Designing a Minibinder Against an HK97 gp10 Family Phage Protein

The target was an HK97 gp10 family phage protein from Eubacteriales, and the sequence shown may be one domain of it. Everything said here about structure and binding was computed, and none of it was measured at the bench.

Target sequence: MAYIEVTGLEELIKECERLGGKGATENANRKILKKAAKLTQGEAKGKAPRSENPMNSGRKGSRTGKHMGDNIPLSGVKNRNGSLYIIVGWDKGDNSPFFYAKFIEYGTSKIPANPFLLNALNKYKKDFELLAKVEYEKLIEKLR

The starting design was an 81-residue minibinder, which met the target mainly through its strands and the loops between them.

Starting design: DEEEEEEEELKEILREFLREAEGIKIYRTENIVIIVTGNGRTITLAKNGYVDADDDRELEVRNLTFERAVEIAEEVVEEVR

Backbone model:
């Protein structure tokens, strides 16, 4: 699945923390992650492989007739030891009707990987720097 | 047609967003455009048709090229100055 976290821009982050403290900076980080996740989700929707008949996708007995590309979940912002991140896609514990998405993303011994979530993330990676820069500069300007 | 309808919809969204805005800045990469107002509001236009207006609306413009969407954004910015 695609894991997104804020990296880089250390000098801007330091200035934000100096002016607004860690609370204001964390709020900006949460906003950046949510924007990046929505952008990644939107791109992954276009990249996801599509069954010609979605009624045949997934497990027998739990098929929904819906395409996985139209149902990519967003995790909300998570915190791991002080580091904020967000997940685009299905986590490892997912047992929804779209559980097969992980086999598409990572591949199997018989099926080559199609990492459509990772590819969506990587396409916009430089654009995430602009998203972050804009949010940090907005915060700095507000607090001056 | 659908393209013309999306052009007018995008213009209306941008006019609403930029109403009474001062200090408008436009940032562009290959894949996105971000418009920022002096009061810190943002709108993001992505190459894949995604539009984020810093709200809960799910906005897409699927029948416009990215280049046309950027032109429309620049036109509205000039219009509101």
């Amino acid at each position: 699945m695609a894991y997104i976290e804020v990296t880089g821009l250390e000098e801007l982050i330091k200035e934000c923390e100096r002016l607004g403290g860690k609370g204001a900076t964390e709020n900006a980080n949460r906003k950046i992650l949510k924007k990046a996740a929505k952008l990644t989700q939107g791109e992954a929707k276009g990249k996801a492989p599509r069954s010609e008949n979605p009624m045949n996708s997934g497990r027998k007995g739990s098929r929904t007739g819906k395409h996985m590309g139209d149902n990519i979940p967003l995790s909300g912002v998570k915190n791991r030891n002080g580091s904020l991140y967000i997940i685009v896609g299905w986590d490892k514990g997912d047992n929804s009707p779209f559980f097969y998405a992980k086999f598409i993303e990572y591949g199997t011994s018989k099926i080559p990987a199609n990492p459509f979530l990772l590819n969506a993330l990587n396409k916009y990676k430089k654009d995430f720097e602009l998203l972050a820069k804009v949010e940090y500069e907005k915060l700095i300007e507000k607090l001056r | 047609d659908e393209e013309e309808e999306e052009e007018e919809e995008l213009k209306e969204i941008l006019r609403e967003f930029l109403r009474e805005a001062e200090g408008i800045k436009i940032y562009r990469t290959e894949n996105i455009v971000i418009i920022v107002t002096g009061n810190g509001r943002t709108i993001t236009l992505a190459k894949n048709g995604y539009v984020d207006a810093d709200d809960d609306r799910e906005l897409e413009v699927r029948n416009l090229t990215f280049e046309r969407a950027v032109e429309i954004a620049e036109e509205v910015v000039e219009e509101v100055r």

It sat against target helices that offered a greasy strip (L39, L130, L131, V134) among many charged residues. On the binder, Y27, I32 and I34 covered the greasy strip. N31, in a loop, hydrogen-bonded to D127 and to the backbone of K123. T42 hydrogen-bonded to K35, and N48 to E43. D52 and D54 formed salt bridges with target lysines, while R62 lay near K45, a like charge. Each variant below was built on the baseline, meaning the best design so far, and replaced it only if it was predicted to be better.

1. The first variant carried N31F and V36D, and its predicted binding was weaker, so the baseline stayed. In the loop, N31 had hydrogen-bonded to D127 and to the backbone of K123. F31 still lay against K123, Y124 and D127, but without those bonds. Losing polar partners probably hurt, since a phenyl ring cannot replace them. On strand 2, V36 had rested on K138, and D36 made only slight contact there.

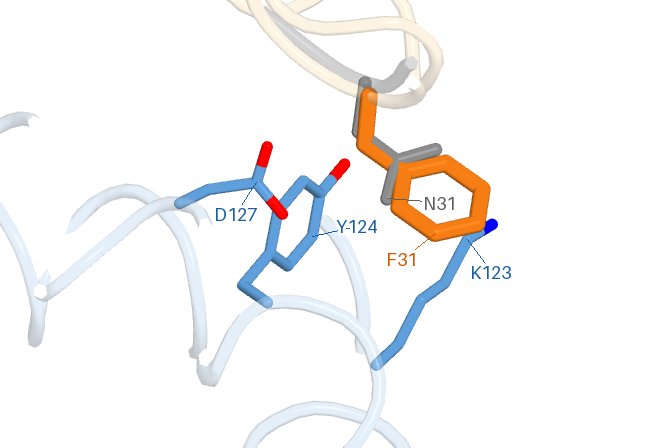
Close-up of N31F near target residues K123, Y124 and D127, with the old side chain gray, the new one orange and the target's residues blue. Each close-up shows one of several predicted models, with close polar atoms joined by dashes; the text goes by what most predictions agree on, which may be fewer bonds.

2. Next came Y27R, D52H and R62F together. The modelled interface deteriorated, and the baseline was kept. On strand 1, Y27 had covered L130 and V134; R27 kept only L130 and gained a salt bridge with E137. On strand 4, D52 gave up its salt bridge with K35, and H52 leaned on K38 instead. F62 found no lasting partner. A charged side chain is likely a poorer match for greasy V134, though the three replacements cannot be separated.

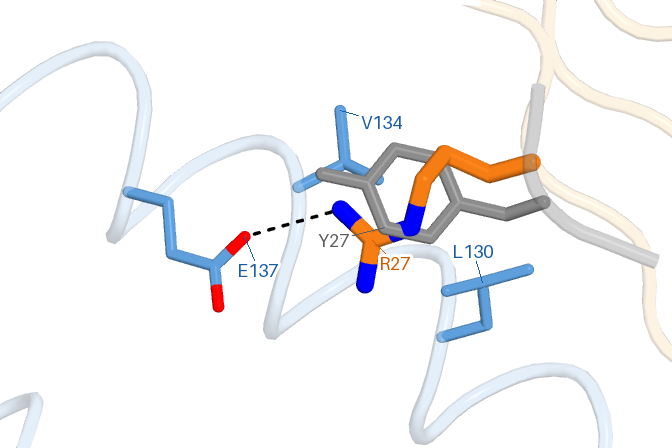
Close-up of Y27R near target residues L130, V134 and E137.

3. Y50T and E60H left predicted binding essentially unchanged, so the baseline stood. On strand 4, Y50 had made only light contact with K38 and L39, and the smaller T50 settled against both. On strand 5, E60 had grazed K45, and H60 had no lasting contact. Elsewhere, N31 lost its bond to the K123 backbone while N48 gained one to Y124, so gains and losses may have roughly cancelled.

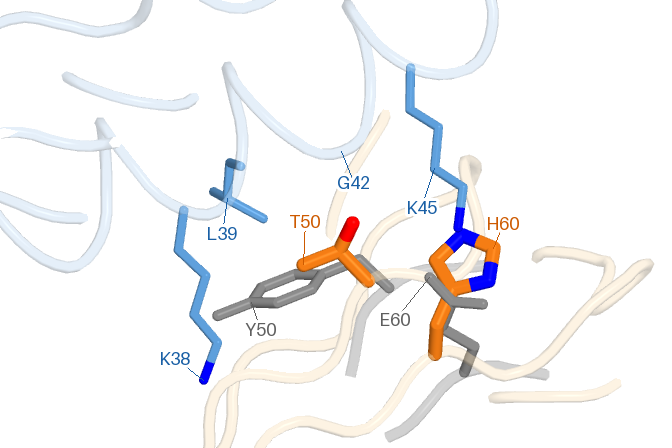
Close-up of Y50T and E60H near target residues K38, L39, G42 and K45.

4. With I34W, N48A and E60N, predicted binding was far weaker, and the baseline remained. I34, on strand 2, had been buried against L130, L131 and V134; N48 had bonded to E43, and E60 had touched K45. The model no longer placed this variant on the target with confidence, so there were no new contacts to interpret. The bulk of tryptophan at 34 is a plausible cause, but not an isolated one.

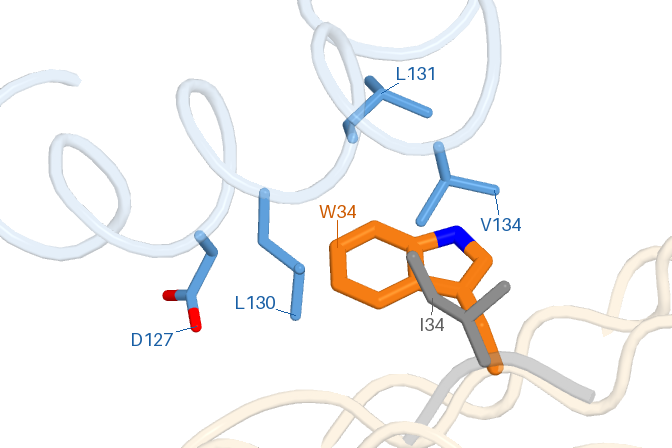
Close-up of I34W near target residues D127, L130, L131 and V134.

5. I32V and N48E were predicted to weaken binding, and the design was not carried forward. On strand 2, I32 had reached Y124, D127, L130 and L131; the shorter V32 reached only the first two. In its loop, N48 had hydrogen-bonded to E43. E48 instead put one acid beside another, though it also formed a salt bridge with K123. The lost greasy contact probably contributed.

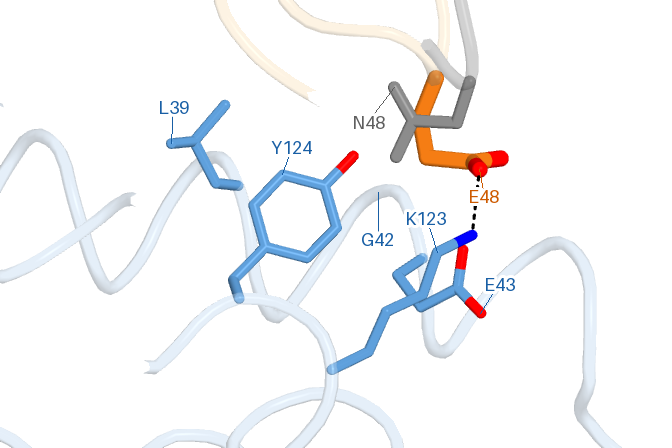
Close-up of N48E near target residues L39, G42, E43, K123 and Y124.

6. The pair I34L and R62L also gave weaker predicted binding than the baseline, which was retained. L34 covered the same L130, L131 and V134 as I34 had. In the loop, R62 had sat near K45, and L62 touched nothing steadily. T29 also lost its contact with L130. These contacts do not clearly explain the drop.

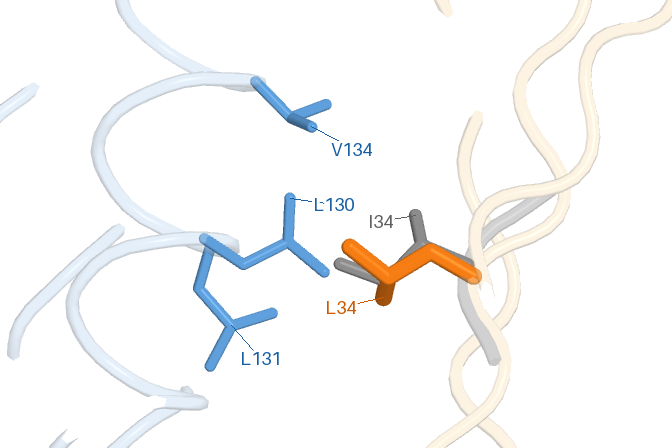
Close-up of I34L near target residues L130, L131 and V134.

7. I34M and D52E followed, and the modelled interface deteriorated again, leaving the baseline in place. M34 kept all three greasy neighbours of I34. On strand 4, D52 had paired with K35, whereas the longer E52 paired with K38. New contacts even appeared, including a bond from R62 to the backbone of G42. The contact list gives no good reason for the loss.

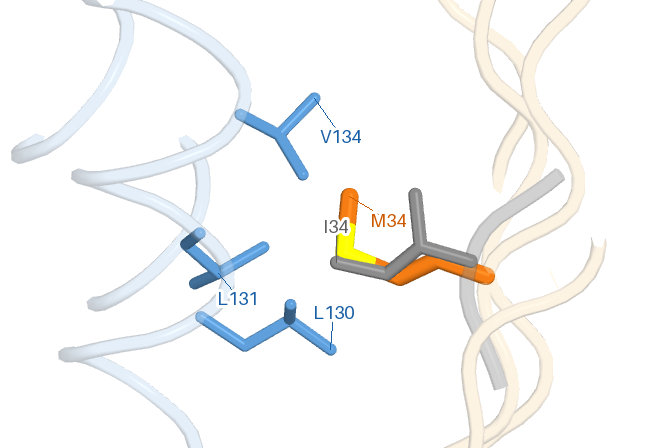
Close-up of I34M near target residues L130, L131 and V134.

8. I34Y and V36I made predicted binding far weaker, and the baseline stayed. I34 had filled the greasy site formed by L130, L131 and V134, and V36 had lain on K138. Here the model lost its confident placement altogether. Tyrosine is larger and more polar than isoleucine, which may have suited that site badly, but V36I was changed too.

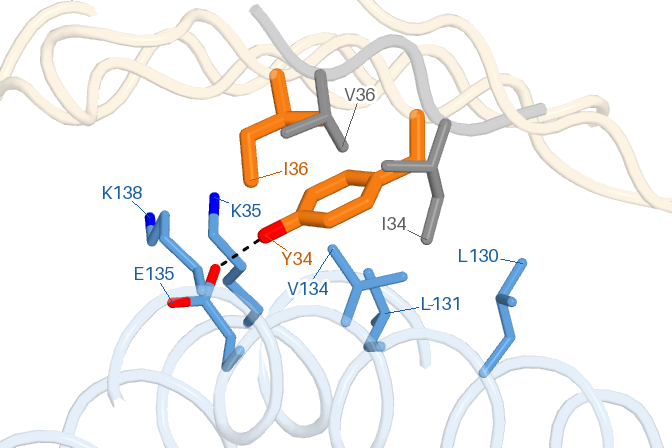
Close-up of I34Y and V36I near target residues K35, L130, L131, V134, E135 and K138.

9. For T42W, Y50E and D54Y, the predicted loss was again large, and nothing was carried forward. T42, on strand 3, had hydrogen-bonded to K35 and rested on K138. D54, in a loop, had formed salt bridges with K31 and K35, while Y50 had only grazed K38 and L39. No reliable pose survived. Two replacements removed groups that had matched target lysines, a likely but unproven cause.

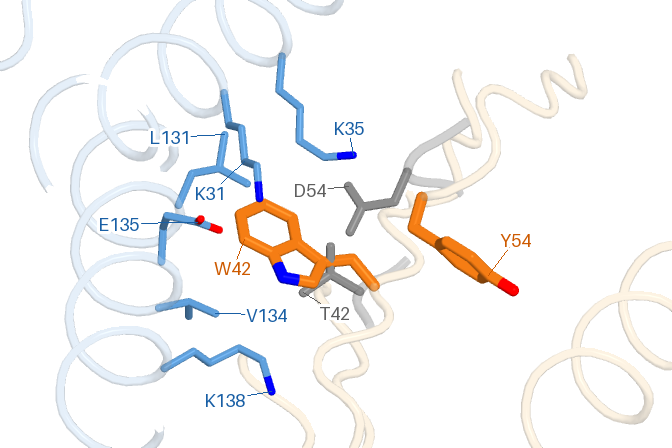
Close-up of T42W and D54Y near target residues K31, K35, L131, V134, E135 and K138.

10. N31W, Y50D and E60W were also predicted to weaken binding severely, so the baseline held. N31 had bonded to D127 and to the backbone of K123, whereas Y50 and E60 had made only light contacts. The complex could not be placed confidently. Tryptophan lacks the amide that served N31, which fits the loss, although three positions changed at once.

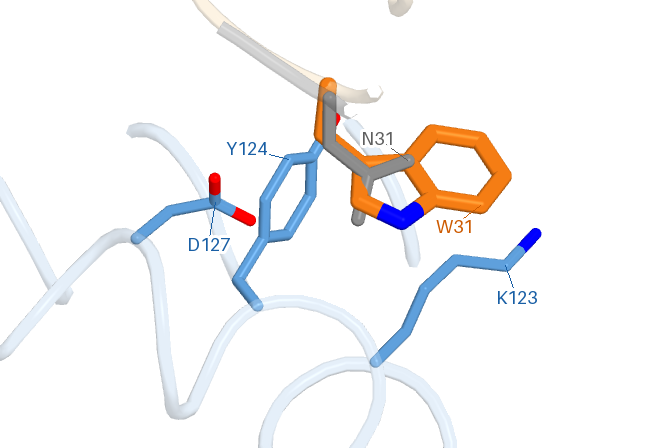
Close-up of N31W near target residues K123, Y124 and D127.

11. N48S, Y50I and D52F gave stronger predicted binding, and this variant became the new baseline. S48 gave up the bond to E43 and made only light contacts. On strand 4, I50 lay on L39, and F52 traded the salt bridge with K35 for broad contact with K35, K38 and L39. More greasy surface against L39 probably helped, though the credit cannot be divided among the three.

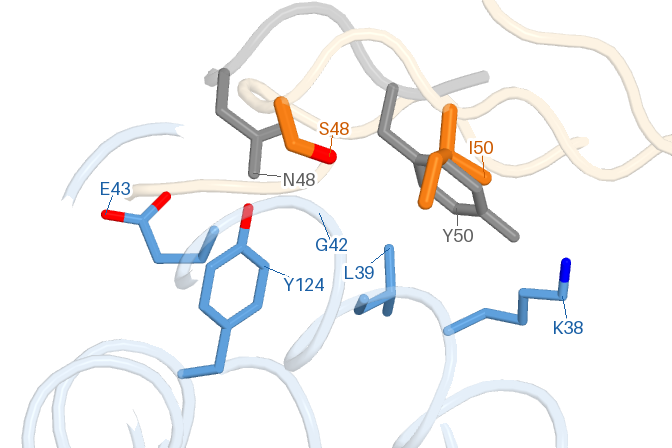
Close-up of N48S and Y50I near target residues K38, L39, G42, E43 and Y124.

12. On that new baseline, E30D, I50L and D55S left predicted binding about the same, and they were not adopted. L50 moved from L39 to K38. In a loop, D55 had formed salt bridges with K31 and K35 but also sat near the acid E135; S55 had no steady contact. D30 lost a slight touch on D127. T42 and D54 regained contacts with K35, which may have offset the losses.

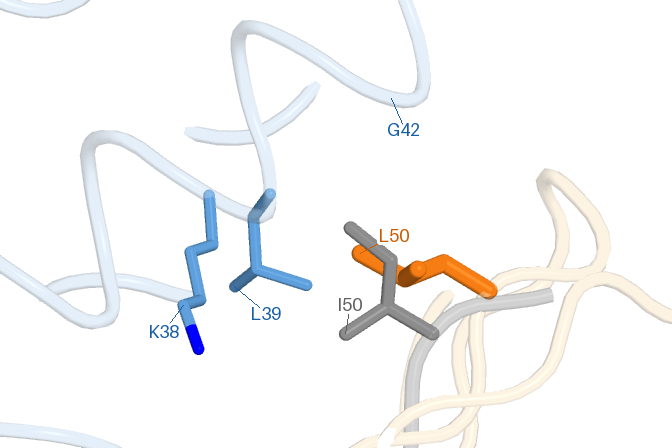
Close-up of I50L near target residues K38, L39 and G42.

13. K25R and N63G yielded weaker predicted binding, so the baseline did not change. On strand 1, K25 had no steady partner, and R25 formed a salt bridge with E141. N63, in a loop, touched nothing before or after. Contacts were lost elsewhere, including the salt bridge between D54 and K138. Whether N63G caused the drop cannot be told from the contacts.

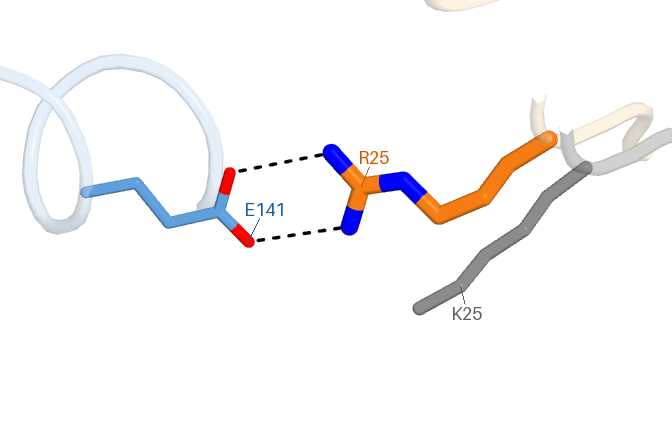
Close-up of K25R near target residue E141.

14. K25R returned, now with T29S, and the modelled interface improved; this design became the baseline. R25 again paired with E141. Also on strand 1, S29 kept the hydrogen bond to D127 but shifted its packing from L130 to D127. The shared hydroxyl explains the kept bond. The gain belongs to the pair, since K25R had also appeared in a weaker variant.

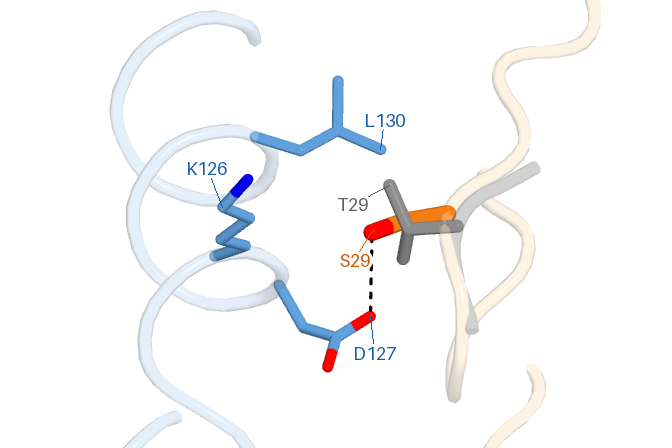
Close-up of T29S near target residues K126, D127 and L130.

15. I13F, V36E and A46S were predicted to strengthen binding, and they were carried forward. F13, on helix 1, touched no target residue, as before. E36 and S46 kept the light contacts of the residues they replaced. Nearby, T42 regained its bond to K35 and I32 reached L39, while I50 lost L39. No single replacement explains the gain.

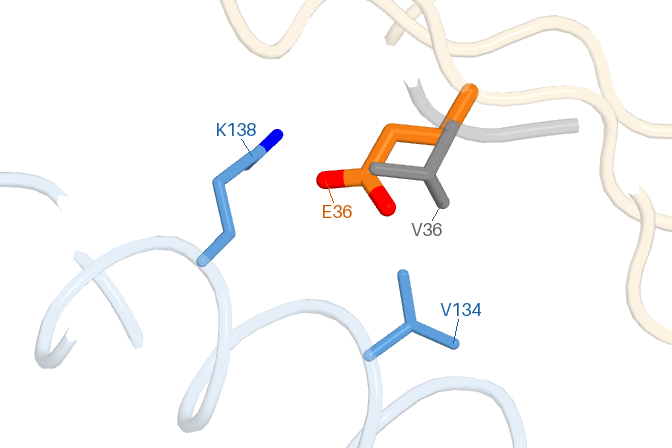
Close-up of V36E near target residues V134 and K138.

16. Finally, I43A and S48N produced no real change in predicted binding, so the baseline stood. I43, on strand 3, had no target contact in either form. N48 added hydrogen bonds to Y124 and to the backbone of L39, yet N31 lost its packing on K123. The extra polar contacts brought no visible benefit.

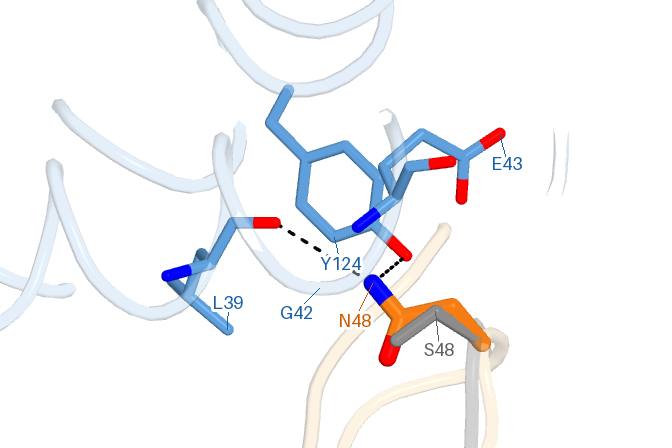
Close-up of S48N near target residues L39, G42, E43 and Y124.

The best design was therefore the one from variant 15, with predicted binding far stronger than that of the start.

Final design: DEEEEEEEELKEFLREFLREAEGIRIYRSENIVIIETGNGRTITLSKSGIVFADDDRELEVRNLTFERAVEIAEEVVEEVR

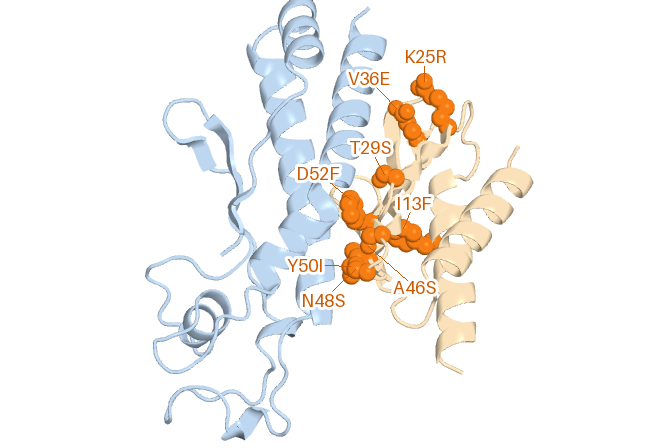
The whole final complex, with the target pale blue, the binder pale orange, and the side chains that differ from the start shown as orange spheres.

What does this target want from a binder? The predictions favor a greasy centre with polar and charged contacts around it. At 34, isoleucine against L130, L131 and V134 was never bettered: leucine, methionine, tyrosine and tryptophan all appeared in weaker variants, always with other replacements. Y27 and I32 support the same strip, and arginine at 27 or the shorter valine at 32 came with losses. At 50 and 52, isoleucine and phenylalanine arrived together in a stronger design, while acids at 50 appeared only in failures.

Around that centre, N31 is best kept, because its side chain serves both D127 and the K123 backbone; both aromatic replacements came with losses. A small hydroxyl at 29 suits D127, and T42 can bond to K35. Arginine at 25 can reach E141, but its own value is unsettled. Position 48 tolerated serine or asparagine in the improved design, whereas glutamate there faces E43. E60 can pair with K45, and R62 can reach the G42 backbone despite its like charge near K45; neither was improved upon. Position 36 remains open, since aspartate and glutamate came with opposite outcomes in different company. Above all, the predictions advise against bulky aromatics at 31, 34 and 42, and against giving up greasy contact with the central strip.